# Mutating a minibinder against the MGS-like domain of carbamoyl phosphate synthase

The target was the MGS-like domain of the arginine-specific carbamoyl phosphate synthase large chain from Cutaneotrichosporon cutaneum. All structures and binding effects here were computed, and experiments might show otherwise.

Target sequence: MKLPKANSGILLGGDITRPEMTEVAKNLINLGFSLYTYDPKVEAHINDQPYLSIKKILVPVKDKKKLREILEEHEIQTVINMARSRAATTLDEDYAARRAAVDFGIPLINNPKLAVLFTETLEKKFVKNNPIPYSEGFKPSEVGSWRDFVGEAATT

Starting binder: SRLEFLRALARLFSEVSKNPSEDKPWEAFRSEARSAGRRAGLNEEQLRELDAVVEELREGVREILRQ

Co-folded model of the target and the binder:
């Protein structure tokens, strides 16, 4: 059985100078995902911000079997590794994570703006899933409708 | 389900990053979205609206990747 857990995981890494990293992290946390990183700069950057948090995990560069076990243990559904500017230092773990995503069939997103669009598209779908519309004070059609994406979700 | 949508969308974005001009990832995503919509009870008008949303998403992706 393949029920989604509230803590489905996203591996987040790459260039912390990308403003999109904070936006992606915020969107994913609001959607209920658990965020993980191998990069101490990403860990510090995200954890220094209010209401954001990310957990450190190991990416063993030379032990692909162990890496697979770690990714499976945390139920990593997507790897987001934001491409580094020419000035940013590349980590061996960046390559290992990207290679593991390809080898293990985990989707990989490396374009910062695509990562934001990805999380925004998820947000439209997930936020509006409420089968019992209200307890008091609001009409179902006014609280927010999951139908905006699937039936009435055309942007205009 | 939510996990199915996440996986389909993530796969699409991963594939379009590798091959920005290819139609196949979009065709696969649209087919999956319509199939999920039918299982959720959408009628043909609603499925056409879903197709339009997918096309709007494609244009947004194209704009980001035009560099």
């Amino acid at each position: 059985m393949k029920l989604p857990k509230a803590n489905s995981g996203i591996l987040l890494g790459g260039d912390i100078t990308r403003p999109e990293m904070t936006e992606v992290a915020k969107n994913l946390i609001n959607l209920g995902f658990s965020l993980y990183t191998y990069d101490p700069k990403v860990e510090a950057h995200i954890n220094d911000q209010p209401y954001l948090s990310i957990k450190k995990i190991l990416v063993p560069v030379k032990d692909k079997k162990k890496l697979r076990e770690i990714l499976e243990e945390h139920e990593i559904q997507t790897v987001i590794n934001m491409a580094r500017s020419r000035a940013a230092t590349t980590l061996d773990e960046d390559y290992a994570a990207r290679r593991a995503a390809v080898d293990f069939g985990i989707p990989l997103i490396n374009n910062p703006k695509l990562a934001v669009l990805f999380t925004e598209t998820l947000e439209k779908k997930f936020v509006k899933n409420n089968p019992i519309p209200y307890s008091e004070g609001f009409k179902p059609s006014e609280v927010g409708s999951w139908r905006d994406f699937v039936g009435e979700a055309a942007t205009t | 389900s939510r996990l199915e949508f996440l996986r389909a969308l993530a796969r699409l974005f991963s594939e379009v990053s590798k091959n920005p001009s290819e139609d196949k990832p979009w065709e696969a995503f649209r087919s999956e979205a319509r199939s999920a919509g039918r299982r959720a009870g959408l009628n043909e008008e609603q499925l056409r609206e879903l197709d339009a949303v997918v096309e709007e998403l494609r244009e947004g992706v194209r704009e980001i990747l035009r560099q």

The 67-residue binder engaged the target through its first and third helices. On helix 1, Phe5, Leu6, Leu9, Ala10 and Phe13 covered a largely hydrophobic target surface that included Leu114, Leu117, Phe118 and Leu122. Binder Arg7 hydrogen-bonded to target Gln77, and binder Ser14 to the backbone of target Leu108. From helix 3, Leu57, Val61 and Ile64 lay along target Lys113, Leu114 and Leu117.

Each candidate was built from and compared with the incumbent, the best design up to that point.

## 1. L3K/L9T/F13W

L3K/L9T/F13W sharply reduced predicted binding. Binder Leu9 had contacted target Phe118, Thr121 and Leu122, whereas the smaller, polar threonine only grazed Leu122. Trp13 left target Leu114 and Leu117 as the binder moved, and Lys3 lost target Gln77. Poorer hydrophobic coverage was a plausible cause.

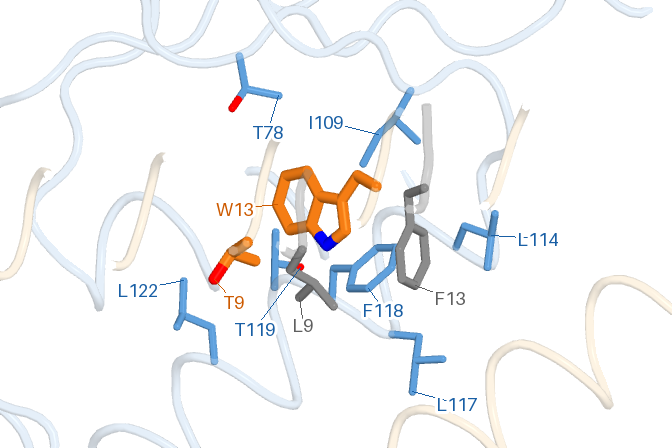
F13W and L9T near target Leu114, Phe118 and Leu122, with old side chains gray, new ones orange and target residues blue. These views use one predicted model apiece and draw its polar contacts as dashes; the text follows the consensus of the predictions, so the two can differ.

## 2. R2M/R7A

Predicted binding was greatly reduced with R2M/R7A. In helix 1, Ala7 gave up the hydrogen bond to target Gln77, while the previously free position 2 reached target Leu3 and Phe126. The binder also repositioned, and neither mutation could be blamed alone.

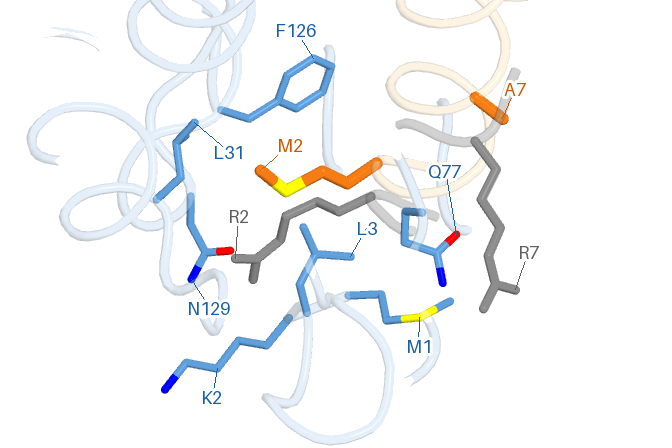
R2M and R7A with target Leu3, Gln77 and Phe126.

## 3. L3I/R11I

The L3I/R11I candidate had reduced predicted binding. Binder Ile3 traded target Gln77 for Pro4, and Ile11 settled against target Pro107, which arginine had only brushed. Binder Phe5 and Leu6 both lost target Leu122, which may have outweighed the gains.

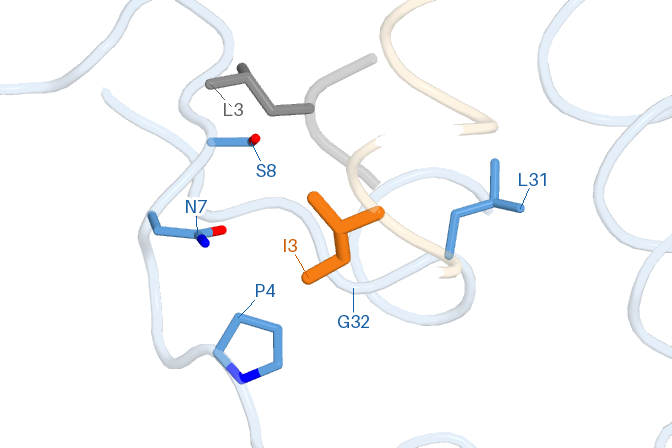
L3I near target Pro4, Asn7 and Ser8, with the old binder laid onto the new pose.

## 4. R7K/F13R/Q46G

R7K/F13R/Q46G reduced predicted binding severely, leaving no reliable binding mode. Binder Phe13 had sat among target Ile109, Leu114, Leu117 and Phe118, a costly place to bury arginine's charge. Lys7 altered the partner of target Gln77, and Gly46, though replacing a residue without stable target contacts, could have destabilized helix 3.

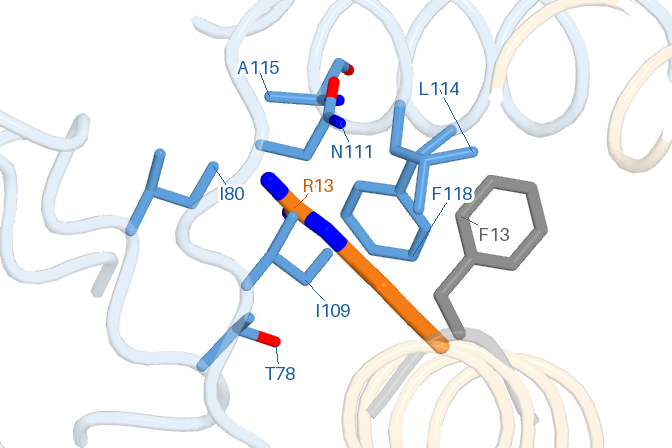
F13R near target Ile109, Leu114 and Phe118, with the variant laid onto the incumbent's pose.

## 5. R7K/S17R/L57F

With R7K/S17R/L57F, predicted binding was again much reduced, and the binder could not be placed with confidence. Binder Leu57 had rested on target Leu117, and Ser17 had skimmed target Asn110 and Leu114. Larger side chains may have crowded those sites, although R7K, shared with the previous candidate, also remained suspect.

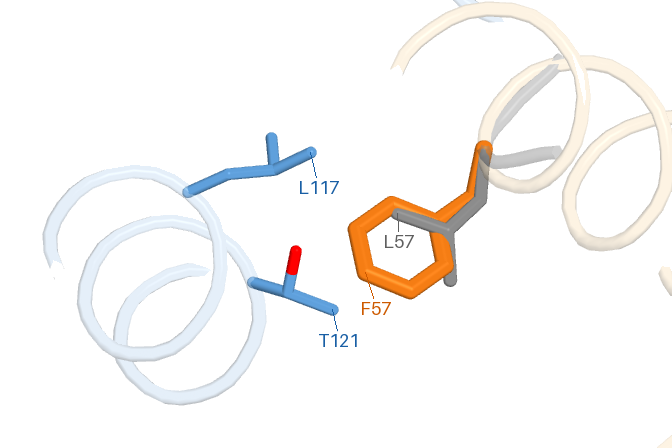
L57F beside target Leu117 and Thr121, with the variant laid onto the incumbent's pose.

## 6. A10P/F13I

A10P/F13I left predicted binding heavily reduced. Binder Ile13 kept target Ile109 and Leu114 but lost Leu117 and Phe118, which the aromatic ring had reached. Pro10 retained alanine's contacts, but proline lacks a backbone amide hydrogen and probably strained helix 1.

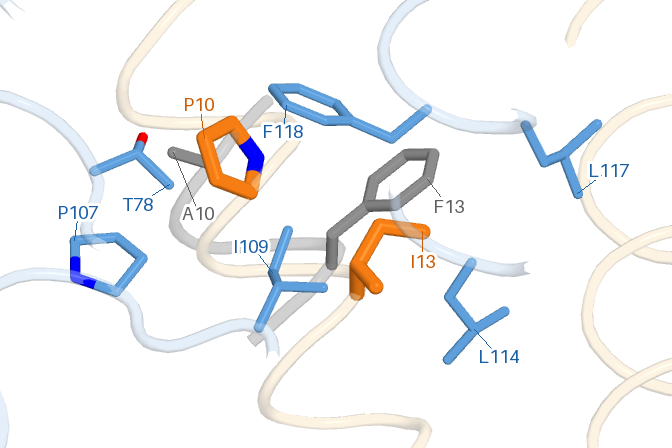
F13I and A10P with target Pro107, Ile109, Leu114, Leu117 and Phe118.

## 7. L6Y/R7A/E49F

L6Y/R7A/E49F improved predicted binding. Binder Tyr6 kept target Phe33 and Leu122, left Gln77, and added Leu31 and Phe126. On helix 3, Glu49 had made no lasting contact, but Phe49 lay against target Lys125 and Phe126. Binder Ala7 touched target Gln77 without a hydrogen bond, and binder Leu3 moved onto target Ser8, Gly32 and Phe33.

Two new aromatic rings around target Phe126 offered a likely explanation, though no mutation was tested alone. This candidate became the incumbent.

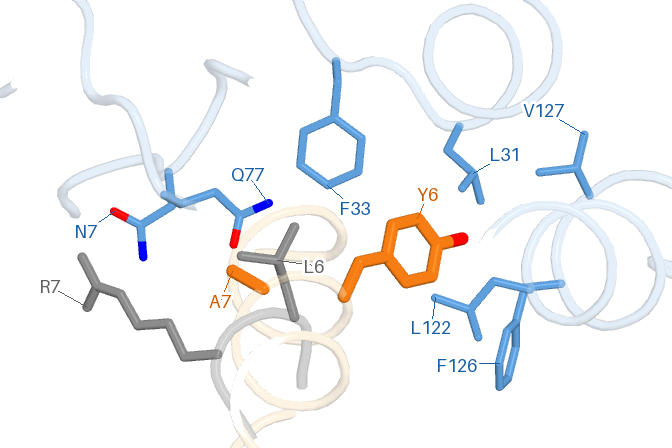
L6Y and R7A with target Leu31, Phe33, Gln77, Leu122 and Phe126.

## 8. L3V/F5Y/R11A

Predicted binding was essentially unchanged by L3V/F5Y/R11A. Binder Val3 preserved leucine's contacts, and Ala11 still met target Pro107. Tyr5 lost target Phe126 and Phe149, perhaps offset by new contacts elsewhere, including a hydrogen bond from binder Arg2 to the backbone of target Ile132. The incumbent stayed.

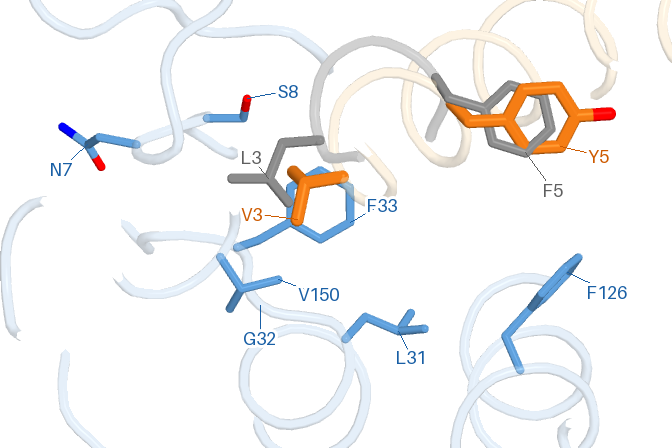
L3V and F5Y with target Ser8, Gly32, Phe33 and Phe126.

## 9. S14Y/V53Y/G60L

For S14Y/V53Y/G60L, predicted binding was strongly reduced. Binder Tyr14 added target Leu108, Tyr53 exchanged target Lys125 for Thr121, and Leu60 made firmer contact with target Leu117. However, binder Leu9 lost target Leu122 and binder Glu56 lost target Thr121, suggesting that the extra bulk displaced the helices.

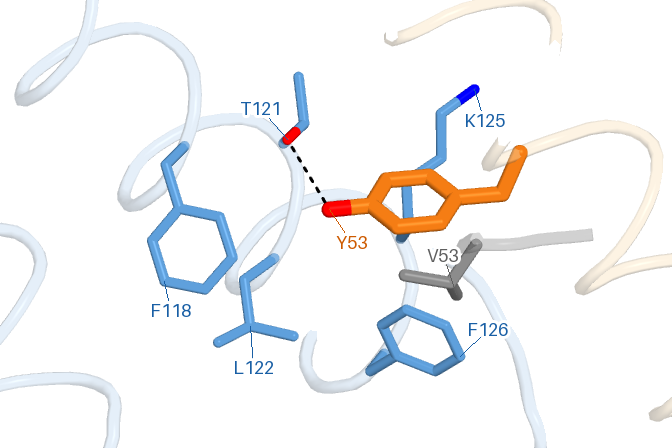
V53Y among target Thr121, Lys125 and Phe126.

## 10. R2H/Y6D/Q67F

R2H/Y6D/Q67F greatly reduced predicted binding, and no dependable complex emerged. Aspartate put a short, charged side chain where binder Tyr6 had spanned target Leu31, Phe33, Leu122 and Phe126, making it the likeliest cause. Binder Arg2 had contacted target Trp146, while the loop residue Gln67 had only skirted target Lys113.

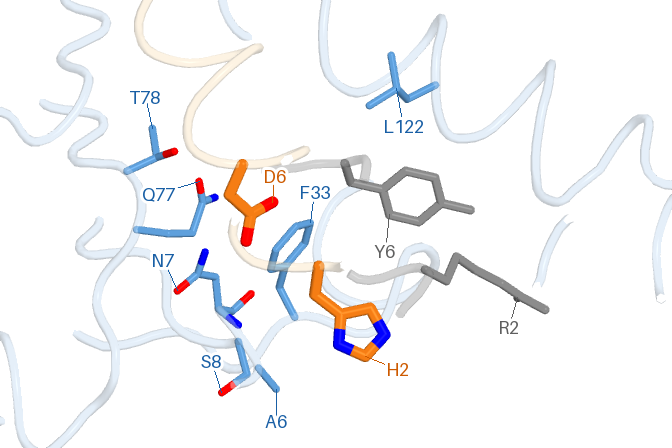
Y6D and R2H near target Phe33, Gln77 and Leu122, with the variant laid onto the incumbent's pose.

## 11. R2M/S35R

Predicted binding improved with R2M/S35R, which became the incumbent. Binder Met2 lost arginine's contact with target Trp146 and only brushed Phe126. Position 35, in helix 2, had no persistent target contact before or after, so these contacts did not explain the gain.

The design now held both R2M and R7A, the pair that had fared badly in candidate 2. Their effect evidently depended on the surrounding sequence.

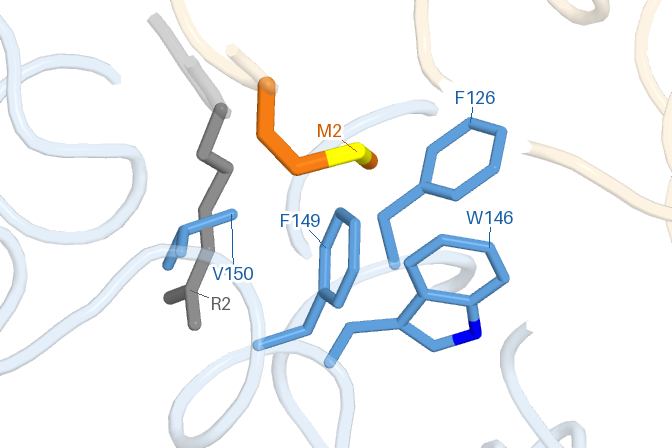
R2M with target Phe126, Trp146 and Phe149.

## 12. A10K/R11I/Q46L

A10K/R11I/Q46L brought a large reduction in predicted binding, with no trustworthy placement. Binder Ala10 had sat against target Phe118, where a long, charged lysine probably fitted poorly. Isoleucine also could not make the side-chain hydrogen bond that binder Arg11 now formed with the backbone of target Gly105. Binder Gln46 had been peripheral, just reaching target Pro133.

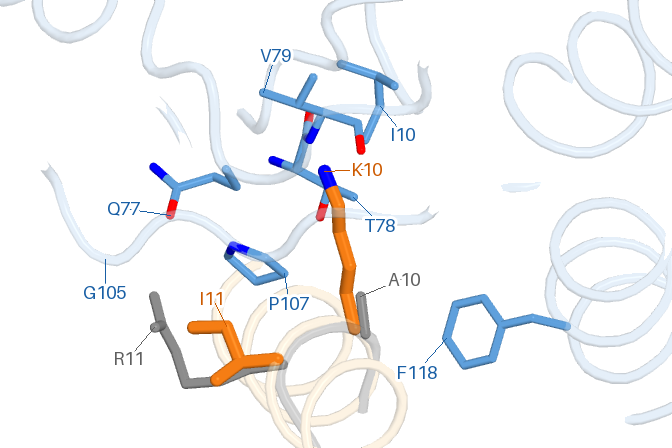
A10K and R11I near target Gly105, Pro107 and Phe118, with the variant laid onto the incumbent's pose.

## 13. L3K/A10K

L3K/A10K also reduced predicted binding drastically and left the binding mode unresolved. Charged side chains replaced binder Leu3, against target Gly32 and Phe33, and binder Ala10, against target Phe118. Each lysine had appeared in an earlier losing candidate, so either could have been responsible.

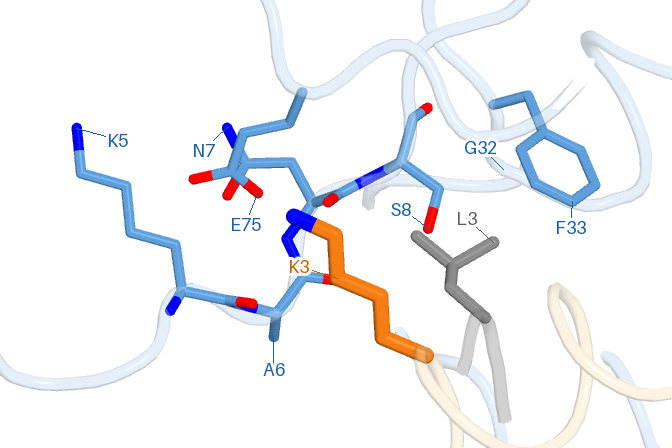
L3K near target Ser8, Gly32 and Phe33, with the variant laid onto the incumbent's pose.

## 14. A7L/Q46L

A7L/Q46L left predicted binding about unchanged. Binder Leu7 kept target Gln77 and added Phe33, while Leu46 reached target Trp146 and Val150. The added hydrophobic contacts brought no net benefit, and the incumbent was retained. The result also made Q46L a less likely cause of the loss in candidate 12.

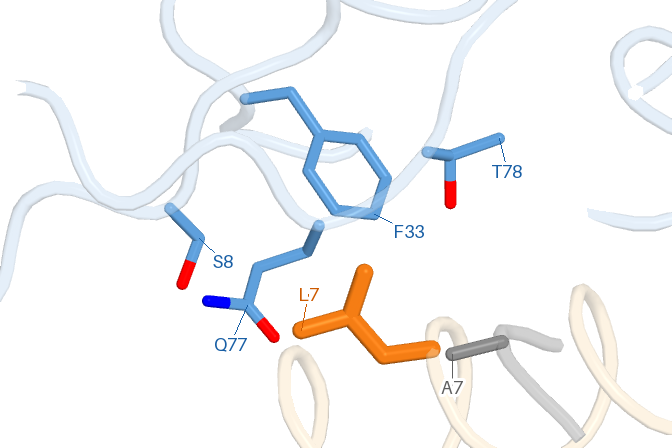
A7L beside target Phe33 and Gln77.

## 15. Y6H/F49Q

Predicted binding was steeply reduced by Y6H/F49Q. Binder His6 held target Leu31 and Phe33 but lost Leu122 and Phe126. Gln49 left target Lys125 and Phe126 for glancing contacts with Asn129 and Asn130. This supported the inference that large aromatics at these binder positions mattered, without separating their contributions.

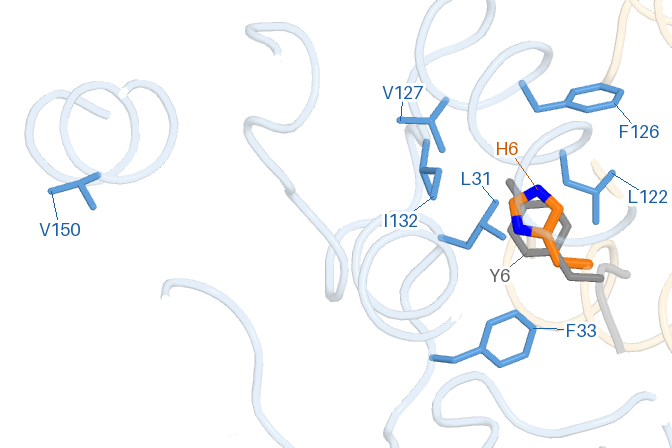
Y6H with target Leu31, Phe33, Leu122 and Phe126.

## 16. F5I/S17D

The pair F5I/S17D reduced predicted binding. Binder Ile5 still met target Phe126, and Asp17, unlike serine, hydrogen-bonded to the backbone of target Asn110 and Asn111. As the binder moved, however, its Leu3 lost target Gly32 and Phe33, and its Tyr6 left target Leu31 for Gln77, Thr78 and Phe118. The new bonds may have come at the expense of the helix's other end.

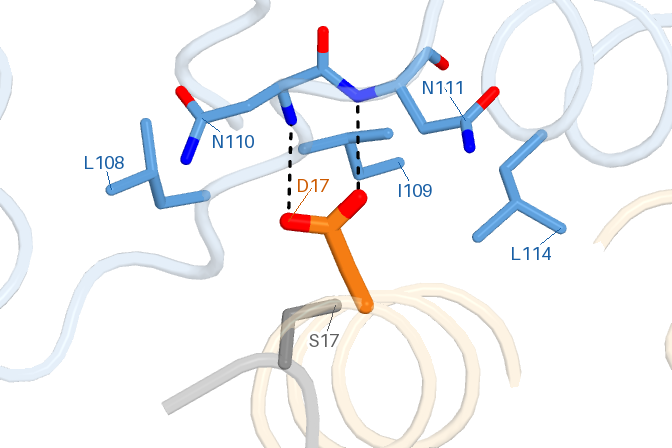
S17D with target Ile109, Asn110, Asn111 and Leu114.

## 17. L9Y/R11W

With L9Y/R11W, predicted binding was reduced. Binder Tyr9 kept leucine's contacts, added target Phe126 and hydrogen-bonded to the backbone of target Phe118. Trp11 lost the bond to target Gly105 and scarcely met Pro107. Binder Leu3 and Tyr6 again slipped from the target patch at Leu31, Gly32 and Phe33, suggesting that this contact was worth preserving.

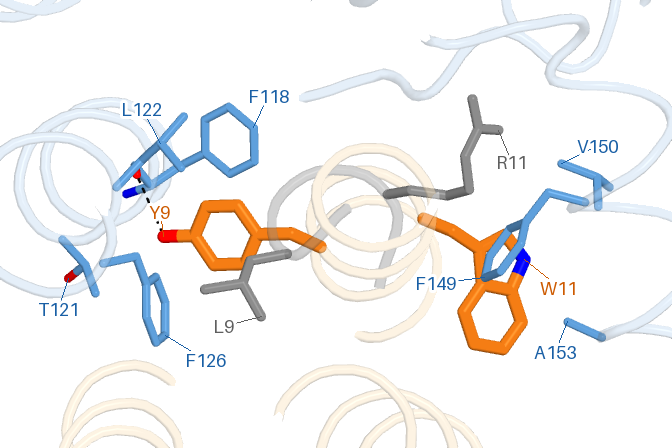
L9Y and R11W with target Phe118, Leu122 and Phe126, with the old binder laid onto the new pose.

## 18. S1Y/A10I/S14F

S1Y/A10I/S14F reduced predicted binding by a wide margin. Binder Tyr1, like serine, found no stable partner, and Ile10 still touched target Phe118. Phe14 reached the target's N-terminal residues but gave up the hydrogen bond to the backbone of target Leu108. Binder Leu9 lost target Leu122 and binder Phe49 lost target Phe126, consistent with bulk dislodging the interface.

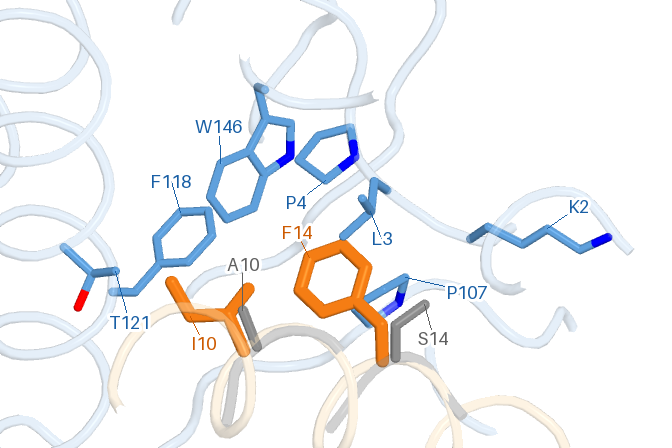
S14F and A10I with target Pro4, Pro107 and Phe118, with the old binder laid onto the new pose.

## The final design

Candidate 11 was the best overall, carrying R2M/L6Y/R7A/S35R/E49F. Its predicted binding was improved over the start, and its interface was modelled with confidence.

Final binder: SMLEFYAALARLFSEVSKNPSEDKPWEAFRSEARRAGRRAGLNEEQLRFLDAVVEELREGVREILRQ

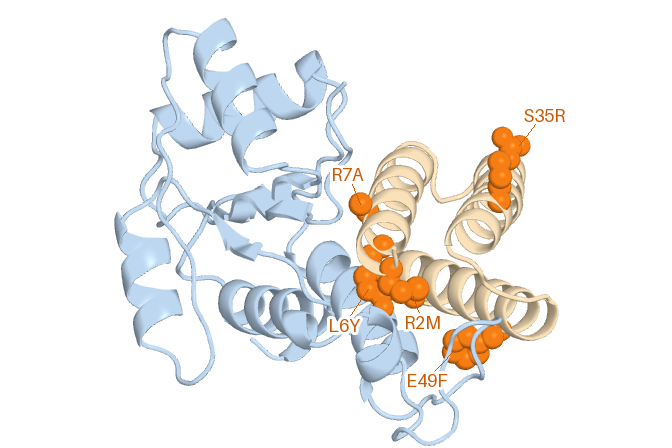
The final complex, with the target pale blue, the binder pale orange and side chains that differ from the start as orange spheres.

## What the predictions favored

The predictions favored a continuous hydrophobic face along the target helix running from Leu114 to Phe126. Binder Phe13 and Leu9 covered target Leu114, Phe118 and Leu122, supported by Val53, Leu57, Val61 and Ile64 on helix 3. Large aromatics suited binder positions 6 and 49, flanking target Phe126, while binder Leu3 and Tyr6 held the patch around target Phe33.

Small side chains were preferred at binder positions 10 and 14, with alanine against target Phe118 and serine bonding to the backbone of target Leu108. At the edges, binder Arg11 bonded to the backbone of target Gly105, and binder Glu56 formed a salt bridge with target Lys125. Binder position 7 accepted alanine or leucine.

Since mutations always came in groups, these preferences remained inferences. The predictions argued against charge at binder positions 3, 6, 10 and 13, proline within helix 1, bulk at positions 10 and 14, and new contacts that pulled the binder off its existing hydrophobic anchors.